Substitutions in a minibinder against an AbiEii/AbiGii family nucleotidyl transferase

The target was a nucleotidyl transferase of the AbiEii/AbiGii toxin family from a Deltaproteobacteria bacterium.

Target sequence: MAELASFTEQRRLSVTGIVATKLHAILDRGTRRDFFDLYVTMQIQALGIAECLAAMRDVYGPELNEPLLLRALTYFEDAEREATLPGEGANDWTTVKDFFLTRVGQLLVPPTKVLAIQAREVDVRPRHEGA

Starting binder sequence: SSSFSEKLKEIFYILAELYDILFESDDDSEEASEMIFIVYNIFRRLKNMSEKKLKKILKLFKKYGGKEYSPKEVIKILKKLFKKVEKLSQ

A model of the two together, with the target as the first chain:
């Protein structure tokens, strides 16, 4: 009854590839579906922007243009021109845009401002969790 | 004995396994697009469930975890799981 090699480690490596592919789609296309797909992946995997950037660095190395990637994550003009997707709810797109705007903004803001934003977001009662 | 947070993590892990099968298939169909929102809505409803209901949901999800499926099978499974989650969340 030897334990298998770390199942969590194998899963983390698979997630790295998946996230990198979804982020690459954002750089290449930035479609409405690409944003939703990345958003849902990040939610169910409990990933932040920092973890997504780390995945991209693992796949692409030093040639990765991180400033361009971060700008692409908040560039919604093309996706907004698309029709709503099959299954999309009335407020879903706004939720996705606000998520990326907030999380990319937090990464770019000095620590003092980030702490103020985080304090506001860690309301004791949010469904996700308090701090 | 699993805590509330641990049950939720186990359910999300299985949900992610199922969703990844569709991603790896590179399926661009409208049906695959709908699964994005099915998975999102499962996620949202689970976060609001009581521990008792999560115990029931975890038992259901465990039937599907750790197995291989075709993309079409995953779509059917996700639709079935969503119906159960929706019913328990009202």
């Amino acid at each position: 009854m030897a334990e298998l090699a770390s199942f969590t480690e194998q899963r983390r490596l698979s997630v790295t590839g998946i996230v990198a592919t979804k982020l690459h789609a954002i750089l290449d296309r930035g479609t409405r579906r690409d944003f939703f797909d990345l958003y849902v992946t990040m939610q169910i995997q409990a990933l932040g922007i920092a973890e997504c950037l780390a995945a991209m660095r693992d796949v692409y190395g030093p040639e990765l243009n991180e400033p361009l990637l971060l700008r692409a994550l908040t560039y919604f003009e093309d996706a907004e021109r698309e029709a709503t997707l099959p299954g999309e709810g009335a407020n879903d797109w706004t939720t996705v845009k606000d998520f990326f705007l907030t999380r990319v903004g937090q990464l770019l803001v000095p620590p003092t401002k980030v702490l103020a934003i985080q304090a506001r977001e860690v309301d004791v009662r949010p469904r996700h969790e308090g701090a | 004995s699993s805590s509330f947070s641990e049950k939720l993590k186990e359910i999300f892990y299985i949900l992610a396994e199922l969703y990844d099968i569709l991603f790896e298939s590179d399926d661009d169909s409208e049906e695959a697009s709908e699964m994005i929102f099915i998975v999102y809505n499962i996620f949202r409803r689970l976060k609001n469930m009581s521990e008792k209901k999560l115990k029931k949901i975890l038992k259901l999800f465990k039937k599907y975890g750790g197995k291989e499926y075709s993309p079409k099978e995953v779509i059917k499974i996700l639709k079935k799981l969503f119906k159960k989650v929706e019913k328990l969340s009202q």

Every structure and binding outcome here is a computed prediction, with no experimental measurement behind it.

The first trial was F37W, in the binder's second helix, where the phenylalanine lay against target F36 and the target loop from L85 to E88. The predicted effect was unfavorable for binding, and the starting design remained the running best. The tryptophan kept F36, G87 and E88, reached target D92 and hydrogen-bonded to the backbone of P86, but it gave up close packing with L85 and P86. The larger ring probably fitted the loop less well, and the hydrogen bond did not make up for that.

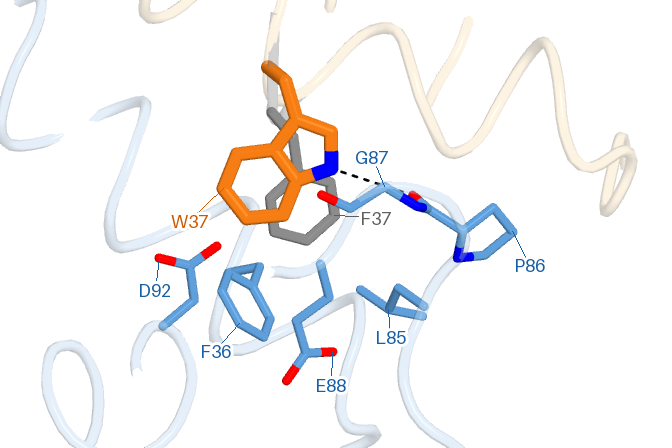
Binder substitution F37W beside target F36, L85 to E88 and D92, with the old side chain in gray, the new one in orange and target residues in blue. In every panel, a dashed line is a polar contact in that particular model; the text follows the consensus of the predictions, so the two can differ.

The second trial, E34D, shortened a second-helix glutamate that rested on target P86. Computed affinity turned out much lower. The aspartate only grazed P86 and G87. Since the charge was unchanged, the likely cause was the missing methylene, which had helped the side chain cover the proline ring. Aspartate is also less comfortable in a helix.

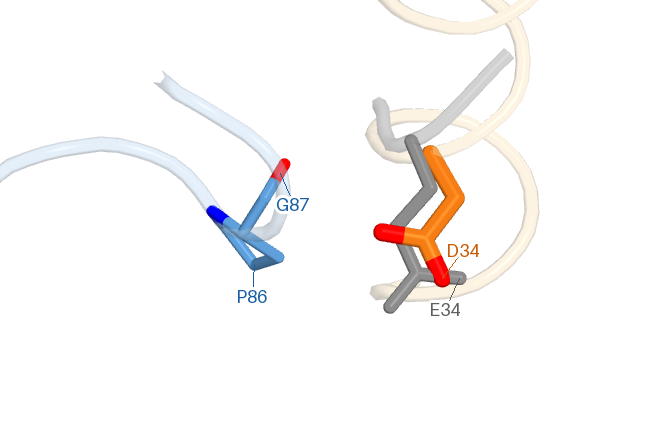
Binder substitution E34D, with target P86 and G87.

The third trial combined S29T/F37Y. Binder S29, in the loop between the first two helices, had no persistent contact with the target, while F37 sat between target F36 and the L85 to E88 loop. Adding the pair was expected to make binding much weaker. T29 remained free of the target, Y37 retained only G87, and binder A16 lost target I44. The contacts pointed toward the tyrosine, although this trial alone could not separate the two changes.

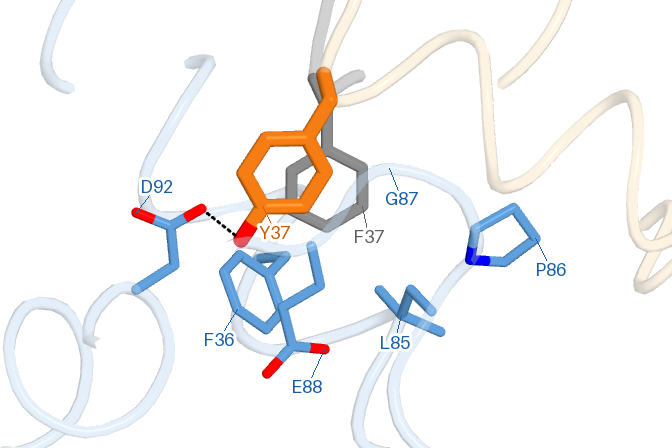
Binder substitution F37Y, with target F36, L85 to E88 and D92.

The fourth trial was L15G/F43H. Binder L15, in the first helix, brushed target I44, and binder F43, in the second, leaned on target Q43 and I44. Carrying both, the design was predicted to be a far weaker binder than the running best. G15 made no lasting contact, H43 kept the phenylalanine's partners, and binder A16 came away from I44. Glycine may have destabilized the helix, and histidine is a more polar cover for an isoleucine, so either could have contributed.

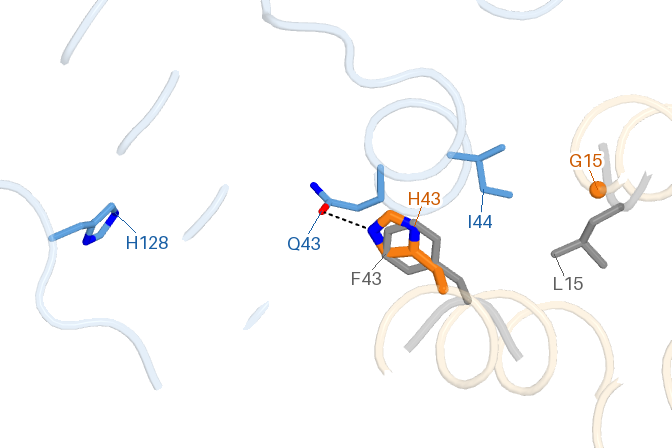
Binder substitutions L15G/F43H, with target Q43, I44 and H128.

The fifth trial, A16M, enlarged a first-helix alanine that faced target I44. The modelled binding was on par with the running best, and the substitution was not kept. Methionine held I44 and extended to target T41. Elsewhere, binder Y40 picked up target Q43 while binder V39 lost target V40. There seemed to be room for a flexible side chain here, with gains and losses roughly cancelling.

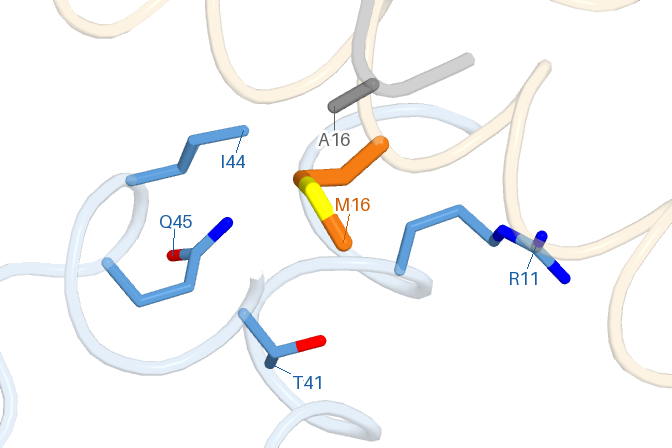
Binder substitution A16M, with target R11, T41, I44 and Q45.

The sixth trial was Y40Q, at a second-helix tyrosine that lay against target Y39. The prediction classed it as affinity-enhancing, and it became the running best. The glutamine made only glancing contact with target Y39, V40 and D92, and binder F23 lost target K22, so the contacts did not explain the gain. Evidently the tyrosine's packing was dispensable.

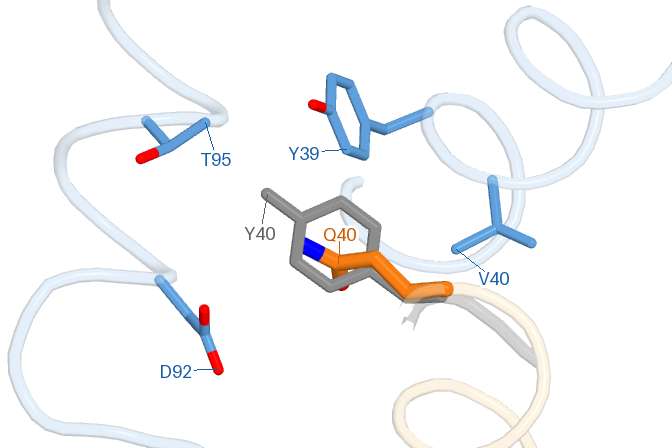
Binder substitution Y40Q, with target Y39, V40, D92 and T95.

The seventh trial, S33N, changed a second-helix serine that, in the running best, touched target P86 and hydrogen-bonded to its backbone. The computed effect on binding was unfavorable. Asparagine still touched the proline, but the hydrogen bond was gone. A backbone partner offers little freedom of position, and the longer side chain presumably could not put its donor where the serine hydroxyl had been.

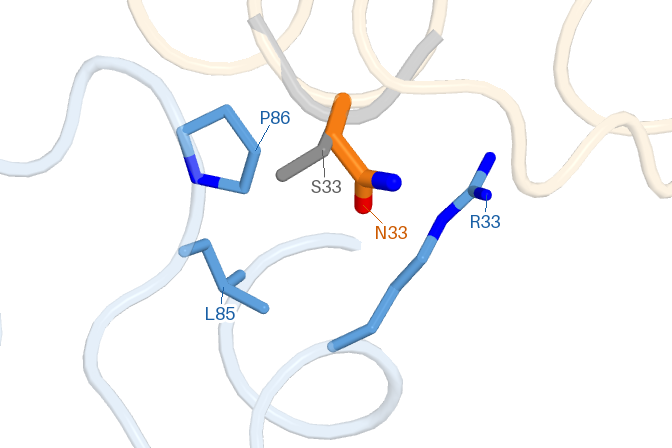
Binder substitution S33N, with target R33, L85 and P86.

The eighth trial made F37Y alone on the Y40Q design, where the phenylalanine contacted target F36, L85 to E88 and D92. Predicted affinity came out far lower. The binder could not be placed on the target with confidence, so no new contacts could be read. The tyrosine was therefore sufficient for a large loss in this background, and it probably accounted for much of the third trial's result. Taken with F37W, this suggested a site closely fitted to a plain phenyl ring, with little tolerance for added bulk or a polar group.

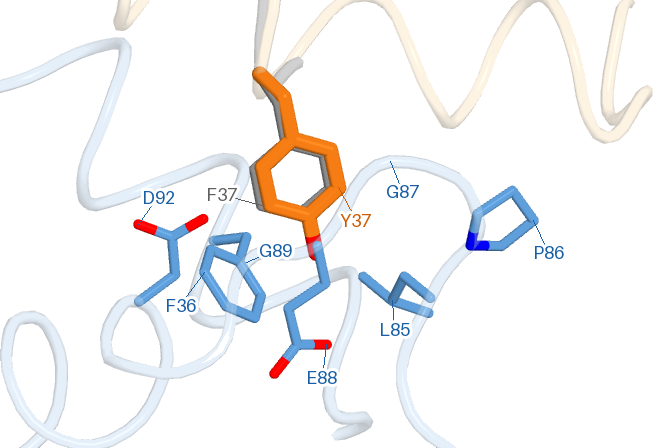
Binder substitution F37Y laid over the earlier design's pose, with target F36, L85 to G89 and D92.

The ninth trial was L15M/Y19V, both in the first helix. Binder L15 was at the fringe of target I44, whereas Y19 hydrogen-bonded to target D37 and lay across D37, V40 and I44. Together the substitutions were expected to weaken binding greatly. M15 stayed as marginal as the leucine, and V19 kept only I44. Binder F43 also lost I44 and Y13 lost target F7, though new contacts appeared with target K22, V40 and P86. Valine has neither the reach nor the hydroxyl of tyrosine, which made it the likelier culprit, but it was not tested alone.

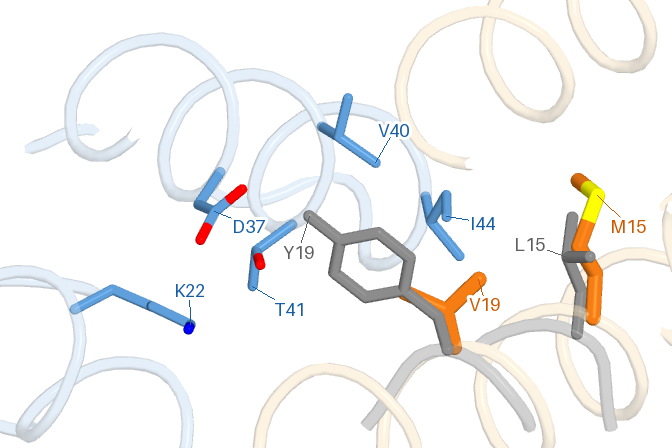
Binder substitutions L15M/Y19V, with target K22, D37, V40, T41 and I44.

The tenth trial, I36V, trimmed a second-helix isoleucine that sat against target R33 and F36. With it, the design was modelled as a much weaker binder than the running best. Valine touched target F36 and V40 but no longer R33. Binder Y19 lost V40, while F23 regained target K22. So large a cost for one carbon suggested that the isoleucine filled a tight space, meeting the arginine and perhaps keeping neighboring side chains in position.

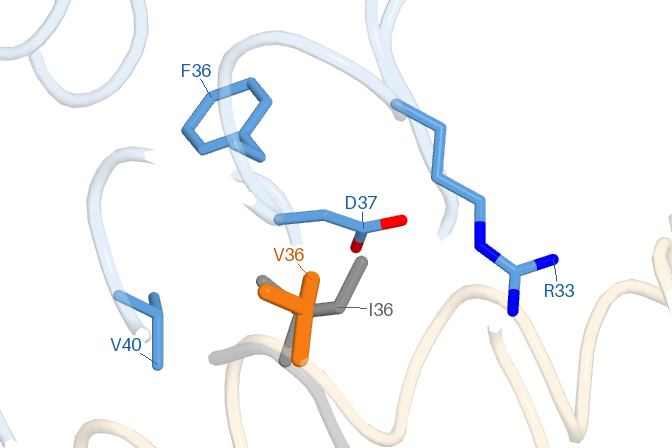
Binder substitution I36V, with target R33, F36, D37 and V40.

The eleventh trial was D27L, in the binder loop, where the aspartate's backbone hydrogen-bonded to target R33. Binding was predicted to be about level with the running best, which stayed in place. The leucine had no consistent contact with the target. Binder Q40 settled against target V40, while Y13 lost target F7 and F37 lost target P86. Neither the loop hydrogen bond nor the negative charge appeared to be essential.

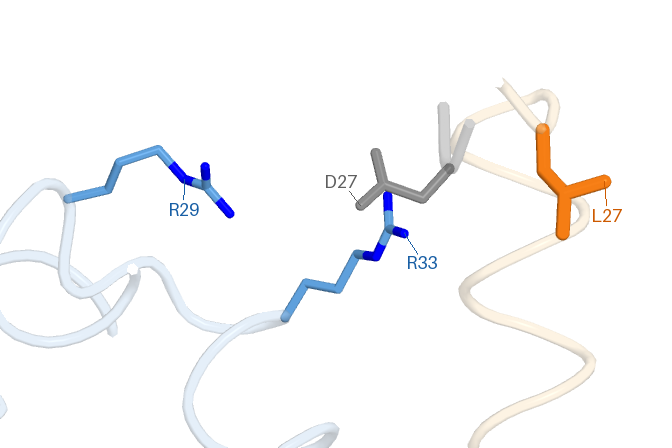
Binder substitution D27L, with target R29 and R33.

The twelfth trial paired E10I/A16V in the first helix. Binder E10 had no regular partner on the target, and A16 faced target I44. The pair was computed to be affinity-reducing. I10 reached target F7, V16 touched target I18, I44 and Q45, and the binder shifted on the target. Binder F12 gained I44 and a backbone hydrogen bond to Q45, and Y13 traded target F7 for V15, but in the second helix F37 lost P86 and V39 lost I44. The new first-helix contacts may have come at the second helix's expense. A branched valine could be harder to accommodate than the flexible methionine tried earlier, though I10 might equally have driven the shift.

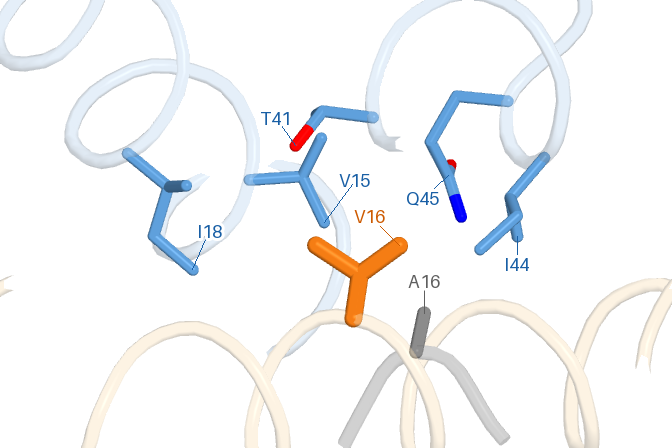
Binder substitution A16V, with target V15, I18, T41, I44 and Q45.

The thirteenth trial was K9Y/F12H, also in the first helix. Binder K9 did not engage the target, and F12 only skimmed target I44. The predicted effect on binding was unfavorable. Y9 likewise found no partner, H12 remained at the edge of I44, and binder L15 moved into closer contact with that residue. These contacts offered no clear explanation, and the cost may have lain in the binder's own packing.

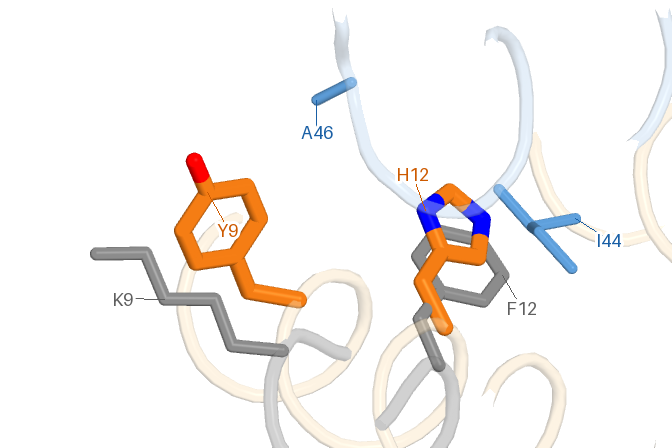
Binder substitutions K9Y/F12H, with target I44 and A46.

The fourteenth trial, Y13D/F23L, replaced two first-helix aromatics. Binder Y13 lay against target F7 and R11, and F23 at this stage contacted target R33 and D37. Computed affinity turned out higher, and both substitutions entered the running best. D13 had no stable contact with the target, and L23 kept only D37, so the gain could not be traced to added contacts. Leucine may have fitted more easily beside D37, or the aspartate may have felt a distant attraction to target R11. Neither substitution was isolated.

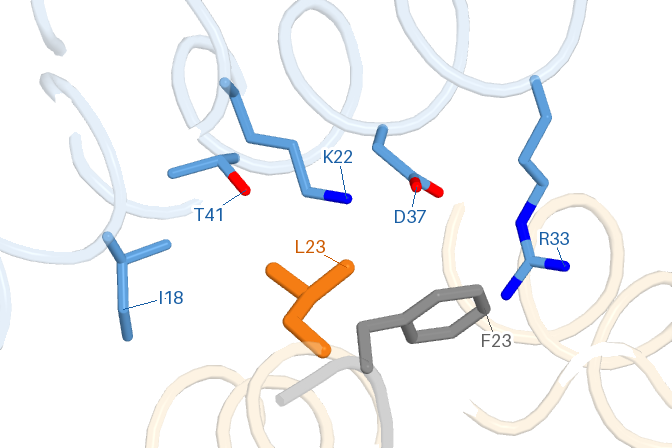
Binder substitution F23L, with target I18, K22, R33, D37 and T41.

The fifteenth trial was D20L/Q40F. Binder D20, in the first helix, touched target I18, and Q40, in the second, lightly met target Y39 and D92. Adding the pair was expected to leave binding about the same, and it was not carried forward. L20 covered target S14 and I18, F40 lay against target Y39, V40 and D92, and binder D13 gained a hydrogen bond to target Q45. The extra hydrophobic contact brought no net benefit, although opposing effects could have been hidden. The result also argued against a simple rule that position 40 could not take a ring.

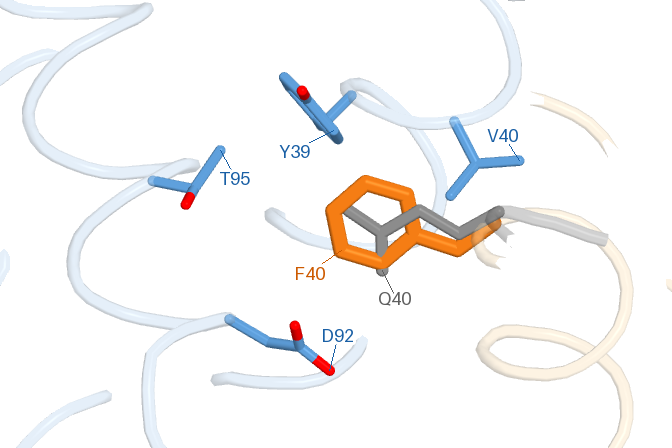
Binder substitution Q40F, with target Y39, V40, D92 and T95.

The sixteenth trial was E24Y/F43Q. Binder E24, in the first helix, hydrogen-bonded to target S14 and touched I18, while binder F43 rested on target Q43 and I44. Carrying these, the design was predicted to be a weaker binder than the running best. Y24 kept I18 but lost the hydrogen bond. The new glutamine kept both partners and hydrogen-bonded to the backbone of target Q43. Binder Q40 gained target V40, but A16 lost target Q45, and the salt bridge from binder R44 to target D92 disappeared. The lost polar interactions, a less hydrophobic cover for I44, or both could have been responsible.

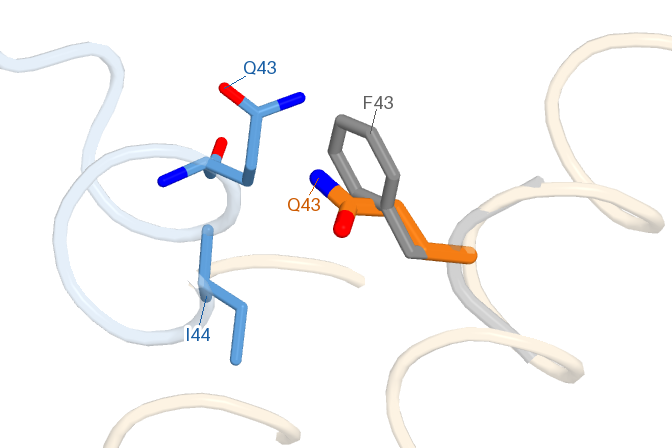
Binder substitution F43Q, with target Q43 and I44.

The best design overall was the one from the fourteenth trial, carrying Y13D/F23L/Y40Q. It was predicted to bind far better than the starting design, and its interface was modelled with confidence.

Final binder sequence: SSSFSEKLKEIFDILAELYDILLESDDDSEEASEMIFIVQNIFRRLKNMSEKKLKKILKLFKKYGGKEYSPKEVIKILKKLFKKVEKLSQ

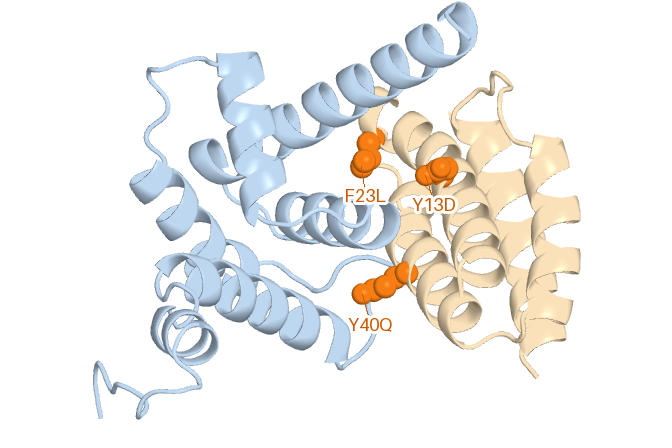
The whole final complex, with the target in pale blue, the binder in pale orange and the side chains that differ from the start as orange spheres.

The predictions favored a binder whose second helix fitted closely against target F36 and the L85 to E88 loop. The clearest preferences, each supported by a single substitution, were phenylalanine at binder position 37, isoleucine at 36 against target R33 and F36, serine at 33 for the hydrogen bond to the P86 backbone, and glutamate at 34 to cover that proline. Even conservative replacements at these positions were costly.

Around target D37, V40 and I44, the favored arrangement was binder Y19 hydrogen-bonding to D37, with A16, V39 and F43 providing hydrophobic cover. The case for Y19 and F43 came only from paired substitutions, and position 16 also accepted methionine. Binder E24 to target S14 and binder R44 to target D92 supplied polar links in the best design, though neither was tested alone.

Elsewhere the predictions favored glutamine over tyrosine at binder position 40, and D13 with L23 over the original aromatic pair, while position 27 tolerated leucine. The things to avoid were enlarging F37 or adding a hydroxyl to it, shortening E34 or I36, lengthening S33, and probably making F43 polar. Adding hydrophobic bulk simply to touch more of the target brought no predicted gain.